The starting design is a 124-residue nanobody directed at a bacterial DUF3047 domain-containing protein, and the model finds no reliable way to seat it on that target. All structures and outcomes here are computed rather than measured, with each edit judged by the predicted complex and how its interface scores.

Target sequence: MRAGLHRRQALAWLGLAATGVSPPAGAQADGQPPLLSTAPPGDTLPAGWTHQRLPKVERANRYDMVDDAGRRVLRVRSAASASSLVCRVDVDPARTPLLQWQWKVARALAGSDVRSKGGDDYAARLYVFFDLPLERLSFGDRVALQAARALSGADIPAAALCYVWGQAQPAGHTAWNPYTDRVRMVVVDSGDAQATTWRSHTRDLRRDWAEAFGGTAPRLGGFGIGADTDNTGDTAETWFGDLRLVAAP

Starting nanobody, numbered sequentially along its chain, as is the target: QVQLVESGGGMVQPGGSLRLSCAASGFTIDILKLSWVRRAPGKGPEWVSTINPEFGDTSYADSVKGRFTISRDNAKNTLYLQMNSLKPEDTALYYCTASLGDYSDYTDPKYQWWGQGTQVTVSS

This is the structural model for those sequences.
């Protein structure tokens, strides 16, 4: 299956899902994404997280809560498949600009390449969705975005950052997604050298926004986590700890 | 305003023990990736140990595994290094360092901090 058009449609579908909030009481942590770690082990998804299938992608990932060295974490198993767990937030990044998370992968994907449509698969990836007001887009970009939304029938996000565990590019590499200039790819881990170990990341979302899009970061609208193997037909096993928004030091 | 201040260094005989402390100010320690780095006389810096934010997972250089233990006390905003079974080759100036992550934070100096170091001397 070709993932190129599916990823644009998936990105649009993720944007729609990210704007469709369904928070139970646990998801109302003060200015925070809902915790993954409070869910019991098994296939019941954590409160505040929704499994978002991608349009035209036949196979979805499997998601379950497991214990890893005494910690309750989310496991993602991807096999020629792609989907996300998504949550909705409404947070001013000026108050809590630092996104902190941990992830682990069994291995990187040999075919992963942020510059290639065929390589747009990742052992792990984390979307940050921004609620960019339409008036901050140029007239041409606004028309293009609204036309794409009308054509796809989905609420394509106006802007996102995507942090990835890659292969072809080293950590630090950034690039526009090969399908859209509305998603900035940021490689934060790469290759197998640190596979099978927990990696901790902290990103300044205001800095990463400004370097990608310029100007002041808009409010955060949501997060999407998962793995992608539908382009390469590969497999991935990946673990996520909780996401945390933190004030700058 | 971020400061790291090491203490607890000194002279010990081989086989002895020391506990180093690193008092942090200007931020809460639990959001930081914290490390000990040492510089032996005439040598470049050598990574010793790291403790990650949130989960607190630890890692060690092979030369110190089983002898050194890194830990932190979030209530006191202090990082520790317990050094046991000390050897003459452990003689070095020991630095506490902090960063905001595994990757881009090490290459951007505004997100990386160093203490001034504390001397450890192991000799008979």
């Amino acid at each position: 299956m070709r993932a190129g058009l599916h990823r644009r449609q998936a990105l649009a579908w993720l944007g729609l899902a990210a704007t469709g909030v369904s928070p139970p009481a646990g998801a109302q942590a003060d200015g925070q994404p809902p915790l993954l770690s409070t869910a019991p082990p098994g296939d019941t998804l954590p409160a505040g997280w929704t499994h978002q299938r991608l349009p035209k992608v036949e196979r979805a990932n499997r998601y379950d809560m497991v214990d890893d060295a005494g910690r309750r974490v989310l496991r993602v198993r991807s096999a020629a498949s792609a989907s996300s767990l998504v949550c909705r937030v409404d947070v001013d990044p000026a108050r809590t600009p630092l996104l902190q998370w941990q992830w682990k992968v069994a291995r990187a994907l040999a075919g992963s390449d942020v510059r290639s449509k065929g390589g747009d698969d990742y052992a792990a990836r984390l979307y940050v969705f921004f609620d960019l007001p339409l008036e901050r887009l140029s007239f041409g970009d606004r028309v293009a975005l609204q036309a794409a939304r009308a054509l796809s029938g989905a609420d394509i996000p106006a802007a996102a950052l995507c942090y990835v565990w890659g292969q072809a590019q080293p950590a630090g590499h950034t690039a526009w997604n090969p399908y859209t200039d509305r998603v900035r790819m940021v490689v934060v881990d790469s290759g197998d050298a640190q596979a099978t170990t927990w990696r901790s990341h902290t990103r300044d979302l205001r800095r990463d926004w400004a370097e990608a899009f310029g100007g002041t970061a808009p409010r955060l609208g949501g997060f999407g986590i998962g793995a992608d193997t539908d382009n390469t037909g590969d497999t991935a096993e990946t673990w996520f700890g909780d996401l945390r928004l933190v004030a700058a030091p | 305003q971020v400061q790291l201040v090491e203490s607890g260094g000194g002279m010990v005989q081989p086989g002895g023990s020391l506990r180093l402390s690193c008092a942090a100010s200007g931020f809460t320690i639990d959001i930081l990736k914290l490390s000990w780095v040492r510089r032996a006389p005439g040598k470049g810096p050598e990574w010793v140990s790291t403790i990650n934010p949130e989960f607190g997972d630890t890692s060690y250089a092979d030369s110190v595994k089983g002898r050194f233990t890194i830990s932190r006390d979030n209530a006191k905003n202090t990082l520790y290094l317990q050094m046991n079974s000390l050897k003459p080759e452990d003689t070095a100036l020991y630095y506490c360092t902090a960063s905001l992550g595994d990757y881009s934070d090490y290459t951007d100096p505004k997100y990386q901090w160093w203490g001034q170091g504390t001397q450890v001397t192991v000799s008979s």

The first candidate carries p.Tyr103Leu in CDR3 and is expected to enhance affinity over the start. The nanobody now takes a defined position, with Leu103 against target Thr202, Arg203 and Asp204. A compact aliphatic side chain may fit this strand better than a phenol ring, though there are no trustworthy tyrosine contacts to compare. This becomes the current lead.

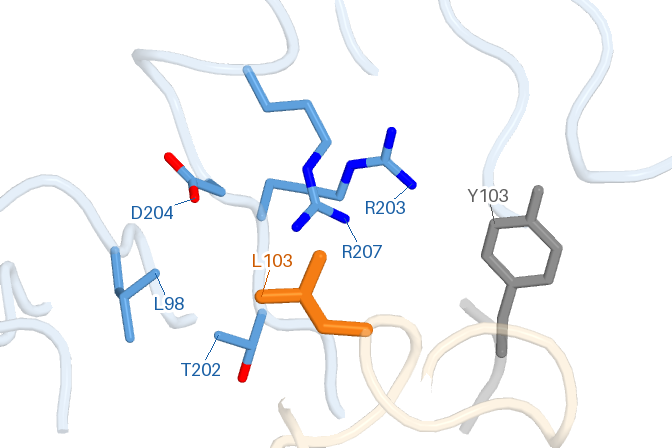
Edit p.Tyr103Leu near target Thr202, Arg203 and Asp204, with the old binder laid onto the new pose (old side chain gray, new orange, target residues blue). In every panel, a dashed line is a polar contact in that particular model; the text counts only contacts that most of the models share.

With p.Asp102Ala in CDR3, predicted affinity decreases sharply. In the current lead, binder Asp102 forms a salt bridge with target Arg203 and hydrogen bonds with target His201 and the Thr202 backbone. Alanine's methyl group can replace none of these, which probably explains why the complex becomes uncertain.

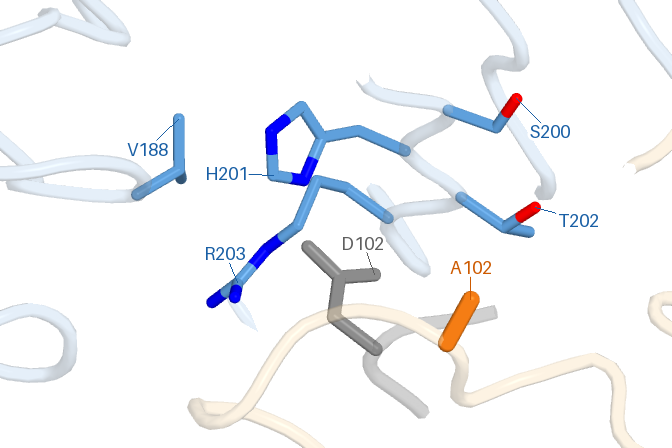
Edit p.Asp102Ala laid onto the earlier pose, beside target His201, Thr202 and Arg203.

The CDR2 edit p.Phe55Lys scores far below the current lead. Binder Phe55 rests against target Arg71, Val73, Gln102 and Trp198, with a backbone hydrogen bond to Arg71. Lysine gives no dependable placement, plausibly because it removes the flat packing surface and brings a positive charge near the arginine.

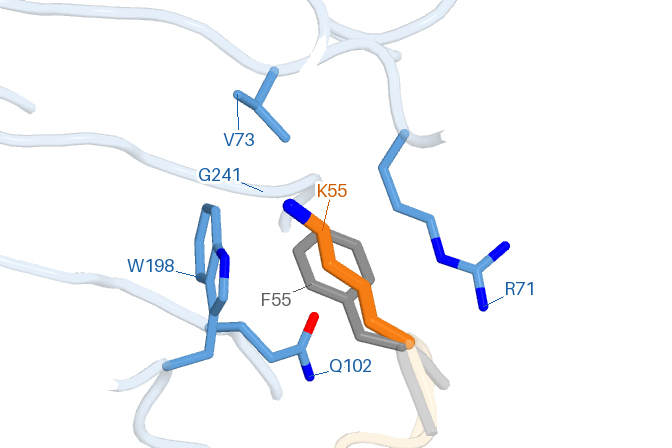
Edit p.Phe55Lys laid onto the earlier pose, among target Arg71, Val73, Gln102 and Trp198.

Pairing p.Ile31Asn in CDR1 with p.Asp108Gln in CDR3 makes the nanobody much less likely to bind, by the model. Beforehand, Ile31 has a backbone hydrogen bond with target Gln100, and Asp108 only grazes target Arg207. These modest contacts do not explain why the candidate loses its defined position, and neither edit can be singled out.

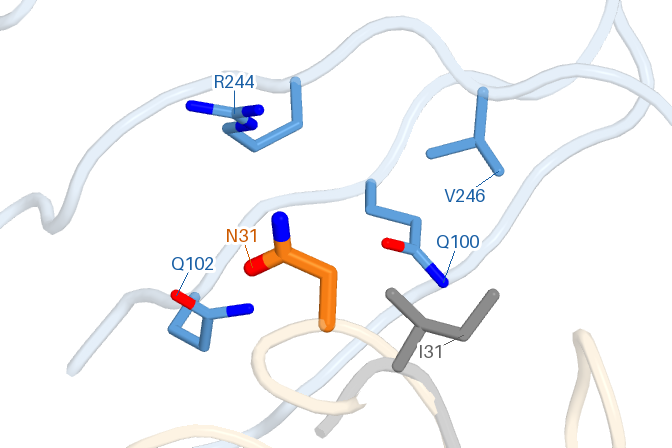
Edit p.Ile31Asn with target Gln100, Gln102, Arg244 and Val246.

Together, p.Pro53Glu and p.Phe55Asp in CDR2 are expected to reduce affinity greatly. Binder Pro53 only brushes target Gln102 and Ser200, whereas Phe55 covers the target patch around Val73 and Trp198. The acidic pair yields no credible complex. Lost aromatic packing, a looser loop or crowded negative charges could each contribute.

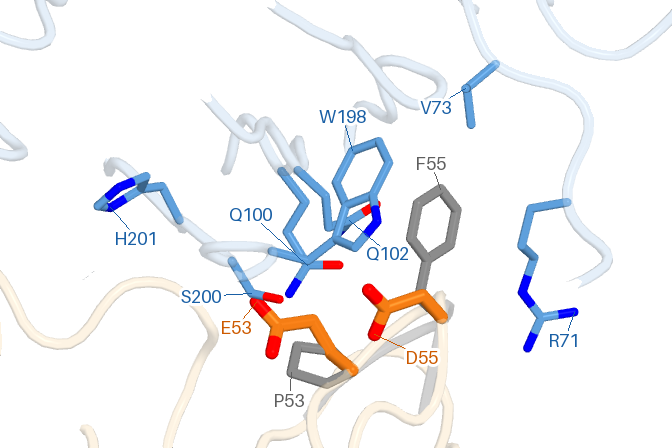
Edits p.Pro53Glu and p.Phe55Asp laid onto the earlier pose, near target Arg71, Gln102, Trp198 and Ser200.

With p.Phe55Trp in CDR2, predicted affinity increases sharply. Tryptophan keeps the packing against target Arg71, Val73, Gln102 and Trp198 and extends it to Gly241, although the backbone hydrogen bond disappears. Elsewhere, binder Leu32, Glu54 and Tyr111 gain contact with target Pro249, Arg244 and Arg207, respectively. Binder Asp30 loses its salt bridge to target Arg244, and binder Asp102 leaves target His201. The larger indole appears to cover this partly hydrophobic patch well enough to outweigh those losses. Trp55 joins Leu103 in the current lead.

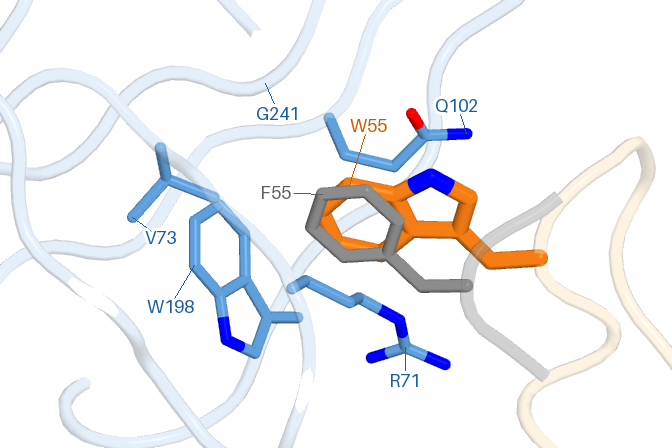
Edit p.Phe55Trp among target Arg71, Val73, Gln102, Trp198 and Gly241.

A candidate with p.Gly101Leu in CDR3 scores below the current lead. Glycine scarcely reaches target Thr202, while leucine lies against Thr202 and Arg203, and the nanobody shifts. Binder Leu100 meets target Pro249 and binder Asp102 regains target His201, but binder Leu32 and Tyr111 part from target Pro249 and Arg207. The rearrangement may cost more than the added packing returns, and the edit is dropped.

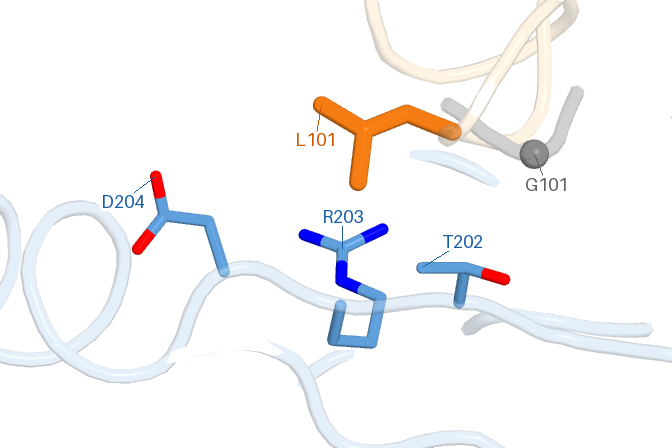
Edit p.Gly101Leu beside target Thr202, Arg203 and Asp204.

The edit p.Trp113Leu, at the end of CDR3, is expected to reduce affinity severely. Binder Trp113 lies against Pro249, the target's last residue, and with leucine the model cannot settle on a placement. Aromatic faces pair well with proline rings, and a smaller, branched side chain is probably a poor substitute.

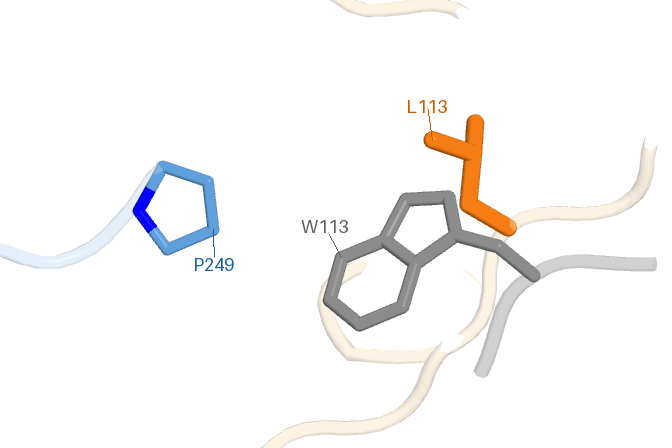
Edit p.Trp113Leu beside target Pro249.

By the model, p.Trp55His in CDR2 makes binding far less likely. The indole spans target Arg71, Val73, Gln102, Trp198 and Gly241, whereas histidine leaves the complex unresolved. Aromatic character alone seems insufficient when the ring is small and polar.

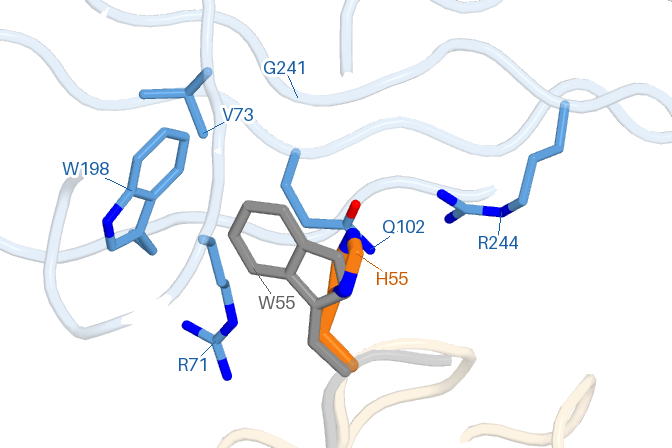
Edit p.Trp55His laid onto the earlier pose, among target Arg71, Val73, Trp198 and Gly241.

Combining p.Trp55Phe in CDR2 with p.Tyr111Phe in CDR3 scores far below the current lead. The first edit shrinks the ring facing target Trp198. The second removes the hydroxyl from a tyrosine that hydrogen bonds to target Asp204 and leans on Arg207. No reliable complex remains. The earlier lead with Phe55 has a defined pose and differs from this candidate only at position 111, which suggests that the hydroxyl matters, at least alongside Phe55.

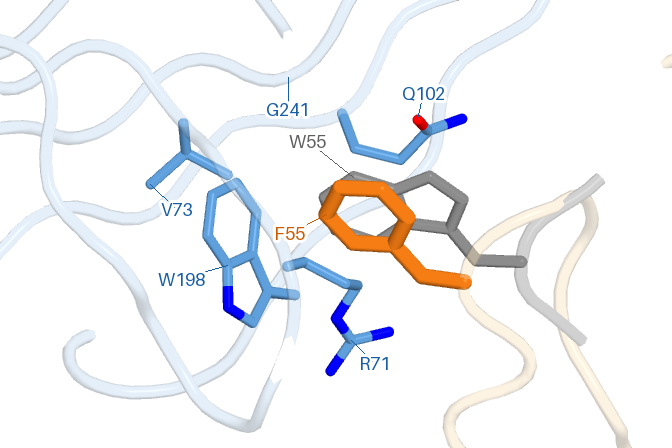
Edit p.Trp55Phe among target Arg71, Val73, Gln102, Trp198 and Gly241.

When p.Leu32Arg in CDR1 accompanies p.Pro53Ala in CDR2, predicted affinity decreases steeply. In the current lead, Leu32 touches target Pro249, and Pro53 skims target Gln100, Gln102, Ser200 and Thr202. The candidate has no convincing placement. A charge at a nonpolar contact or a more flexible CDR2 could be responsible, but the effects cannot be separated.

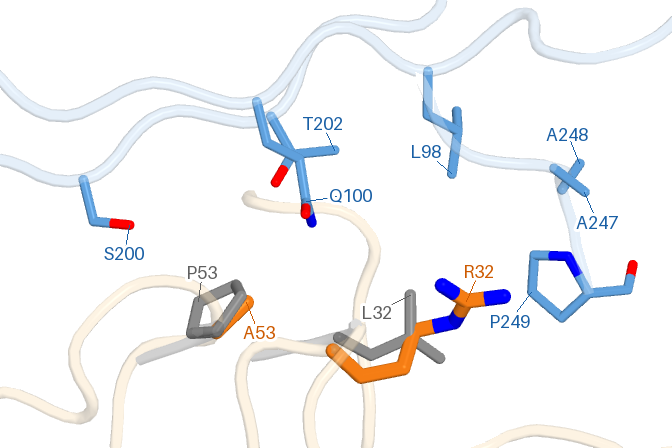
Edits p.Leu32Arg and p.Pro53Ala laid onto the earlier pose, near target Gln100, Ser200, Thr202 and Pro249.

The CDR2 edit p.Asp57Tyr is expected to reduce affinity. It trades a salt bridge with target Arg71 for packing against target Trp198. Binder Trp55 gains a hydrogen bond to target Gln102 but loses target Val73, and binder Asp30 recovers its salt bridge with target Arg244. The original charge pair and indole seating seem to be worth more, and Asp57 stays.

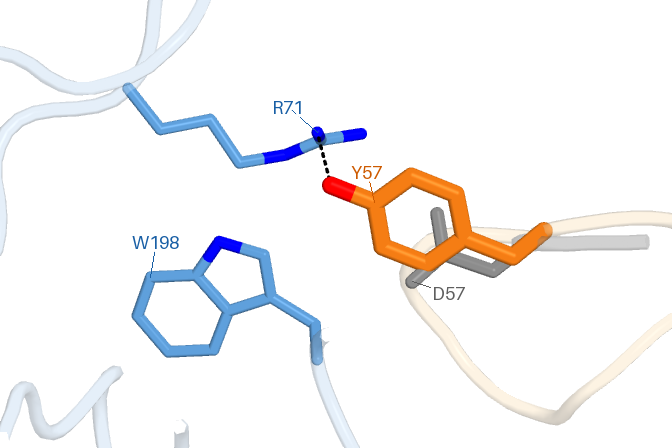
Edit p.Asp57Tyr with target Arg71 and Trp198.

A nanobody carrying p.Trp55Asp is far less likely to bind, by the model. The broad contact around target Val73 and Trp198 gives way to an undetermined complex. Aspartate could in principle pair with target Arg71, but its result resembles lysine's, suggesting that this patch needs a large ring more than either charge.

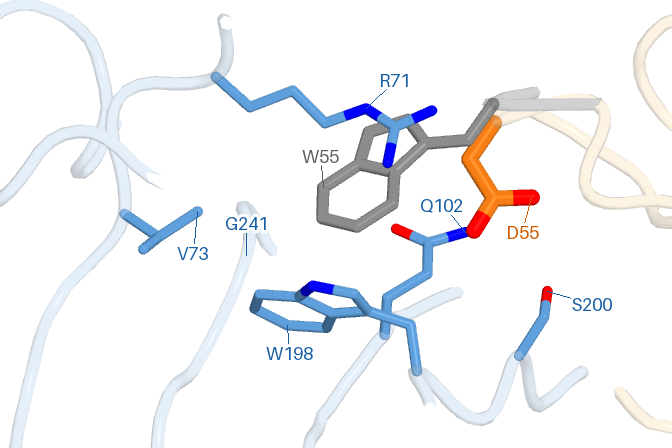
Edit p.Trp55Asp laid onto the earlier pose, among target Arg71, Val73, Gln102 and Trp198.

With p.Ile31Gln in CDR1, predicted affinity decreases. Glutamine retains the backbone hydrogen bond with target Gln100 and adds packing against target Val246, so the contacts do not account for the decline. The current lead keeps Ile31.

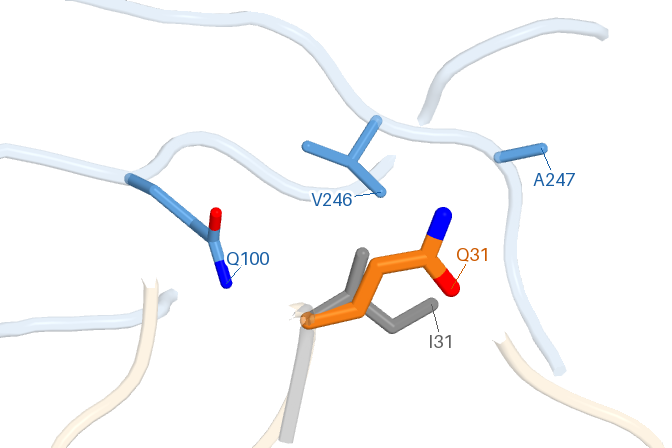
Edit p.Ile31Gln near target Gln100, Val246 and Ala247.

The CDR3 pair p.Gly101Glu and p.Thr107Ser scores above the current lead. Where glycine hardly meets target Thr202, glutamate forms a salt bridge with target Arg203. Binder position 107 has no persistent target contact before or after. Binder Tyr111 gains packing against target Asp204, while binder Leu32 loses target Pro249. Given leucine's result at position 101, complementary charge is a likelier explanation than added bulk, although neither edit is tested alone. Both are carried forward.

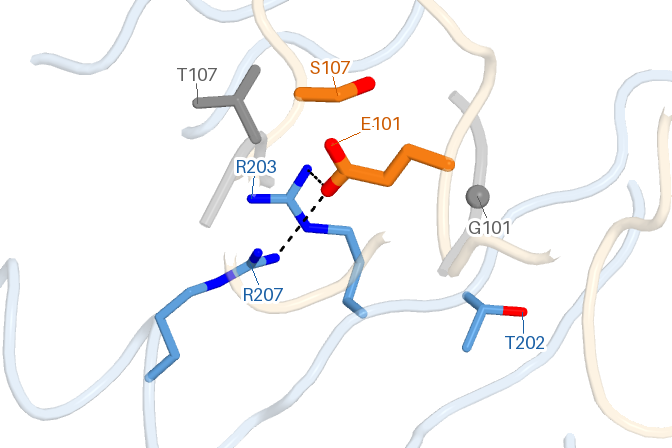
Edits p.Gly101Glu and p.Thr107Ser with target Thr202, Arg203 and Arg207.

Introducing p.Gly26Leu in CDR1 with p.Asp57Glu in CDR2 is expected to reduce affinity greatly. Binder Gly26 lies just within reach of target Pro249, and binder Asp57 pairs with target Arg71. After the edits, the model cannot place the nanobody with confidence. Leucine may strain a turn suited to glycine, or the longer acid may misalign the salt bridge, but this candidate cannot distinguish the two.

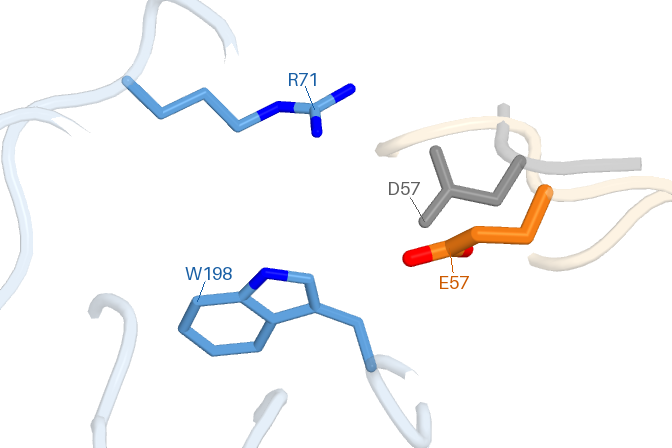
Edit p.Asp57Glu with target Arg71 and Trp198.

The best design of the series carries p.Phe55Trp, p.Gly101Glu, p.Tyr103Leu and p.Thr107Ser. It scores far above the start and has a confidently predicted interface.

Final sequence: QVQLVESGGGMVQPGGSLRLSCAASGFTIDILKLSWVRRAPGKGPEWVSTINPEWGDTSYADSVKGRFTISRDNAKNTLYLQMNSLKPEDTALYYCTASLEDLSDYSDPKYQWWGQGTQVTVSS

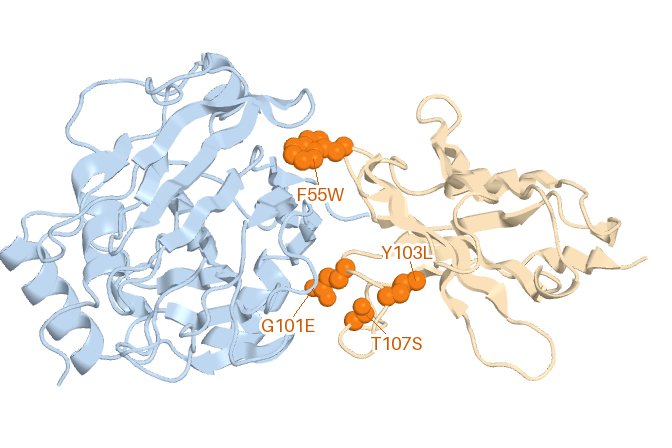
The whole final complex, with the target pale blue, the binder pale orange and the side chains that differ from the start as orange spheres.

Against this target, the predictions most clearly favor a large aromatic side chain at binder position 55, covering target Arg71, Val73, Gln102, Trp198 and Gly241. Tryptophan ranks well above phenylalanine, while histidine, lysine and aspartate all fare poorly. They also favor acids facing the target's arginines. In the final complex, binder Asp57 pairs with target Arg71, binder Glu101 with target Arg203, and binder Asp102 with target Arg199 instead of its earlier partner, Arg203.

Around these, the favored binder keeps Trp113 against target Pro249, which binder Val2 and Phe27 also contact, and Tyr111 hydrogen bonded to target Asp204. Isoleucine is preferred to glutamine at binder position 31. Leucine is preferred to tyrosine at 103, although it is not among the final interface's main contacts. The predictions argue against shrinking either interface tryptophan, removing the acids at binder positions 57 and 102, or placing leucine at 101. Extra packing alone is a poor guide here, since several candidates add a contact and still lose predicted affinity.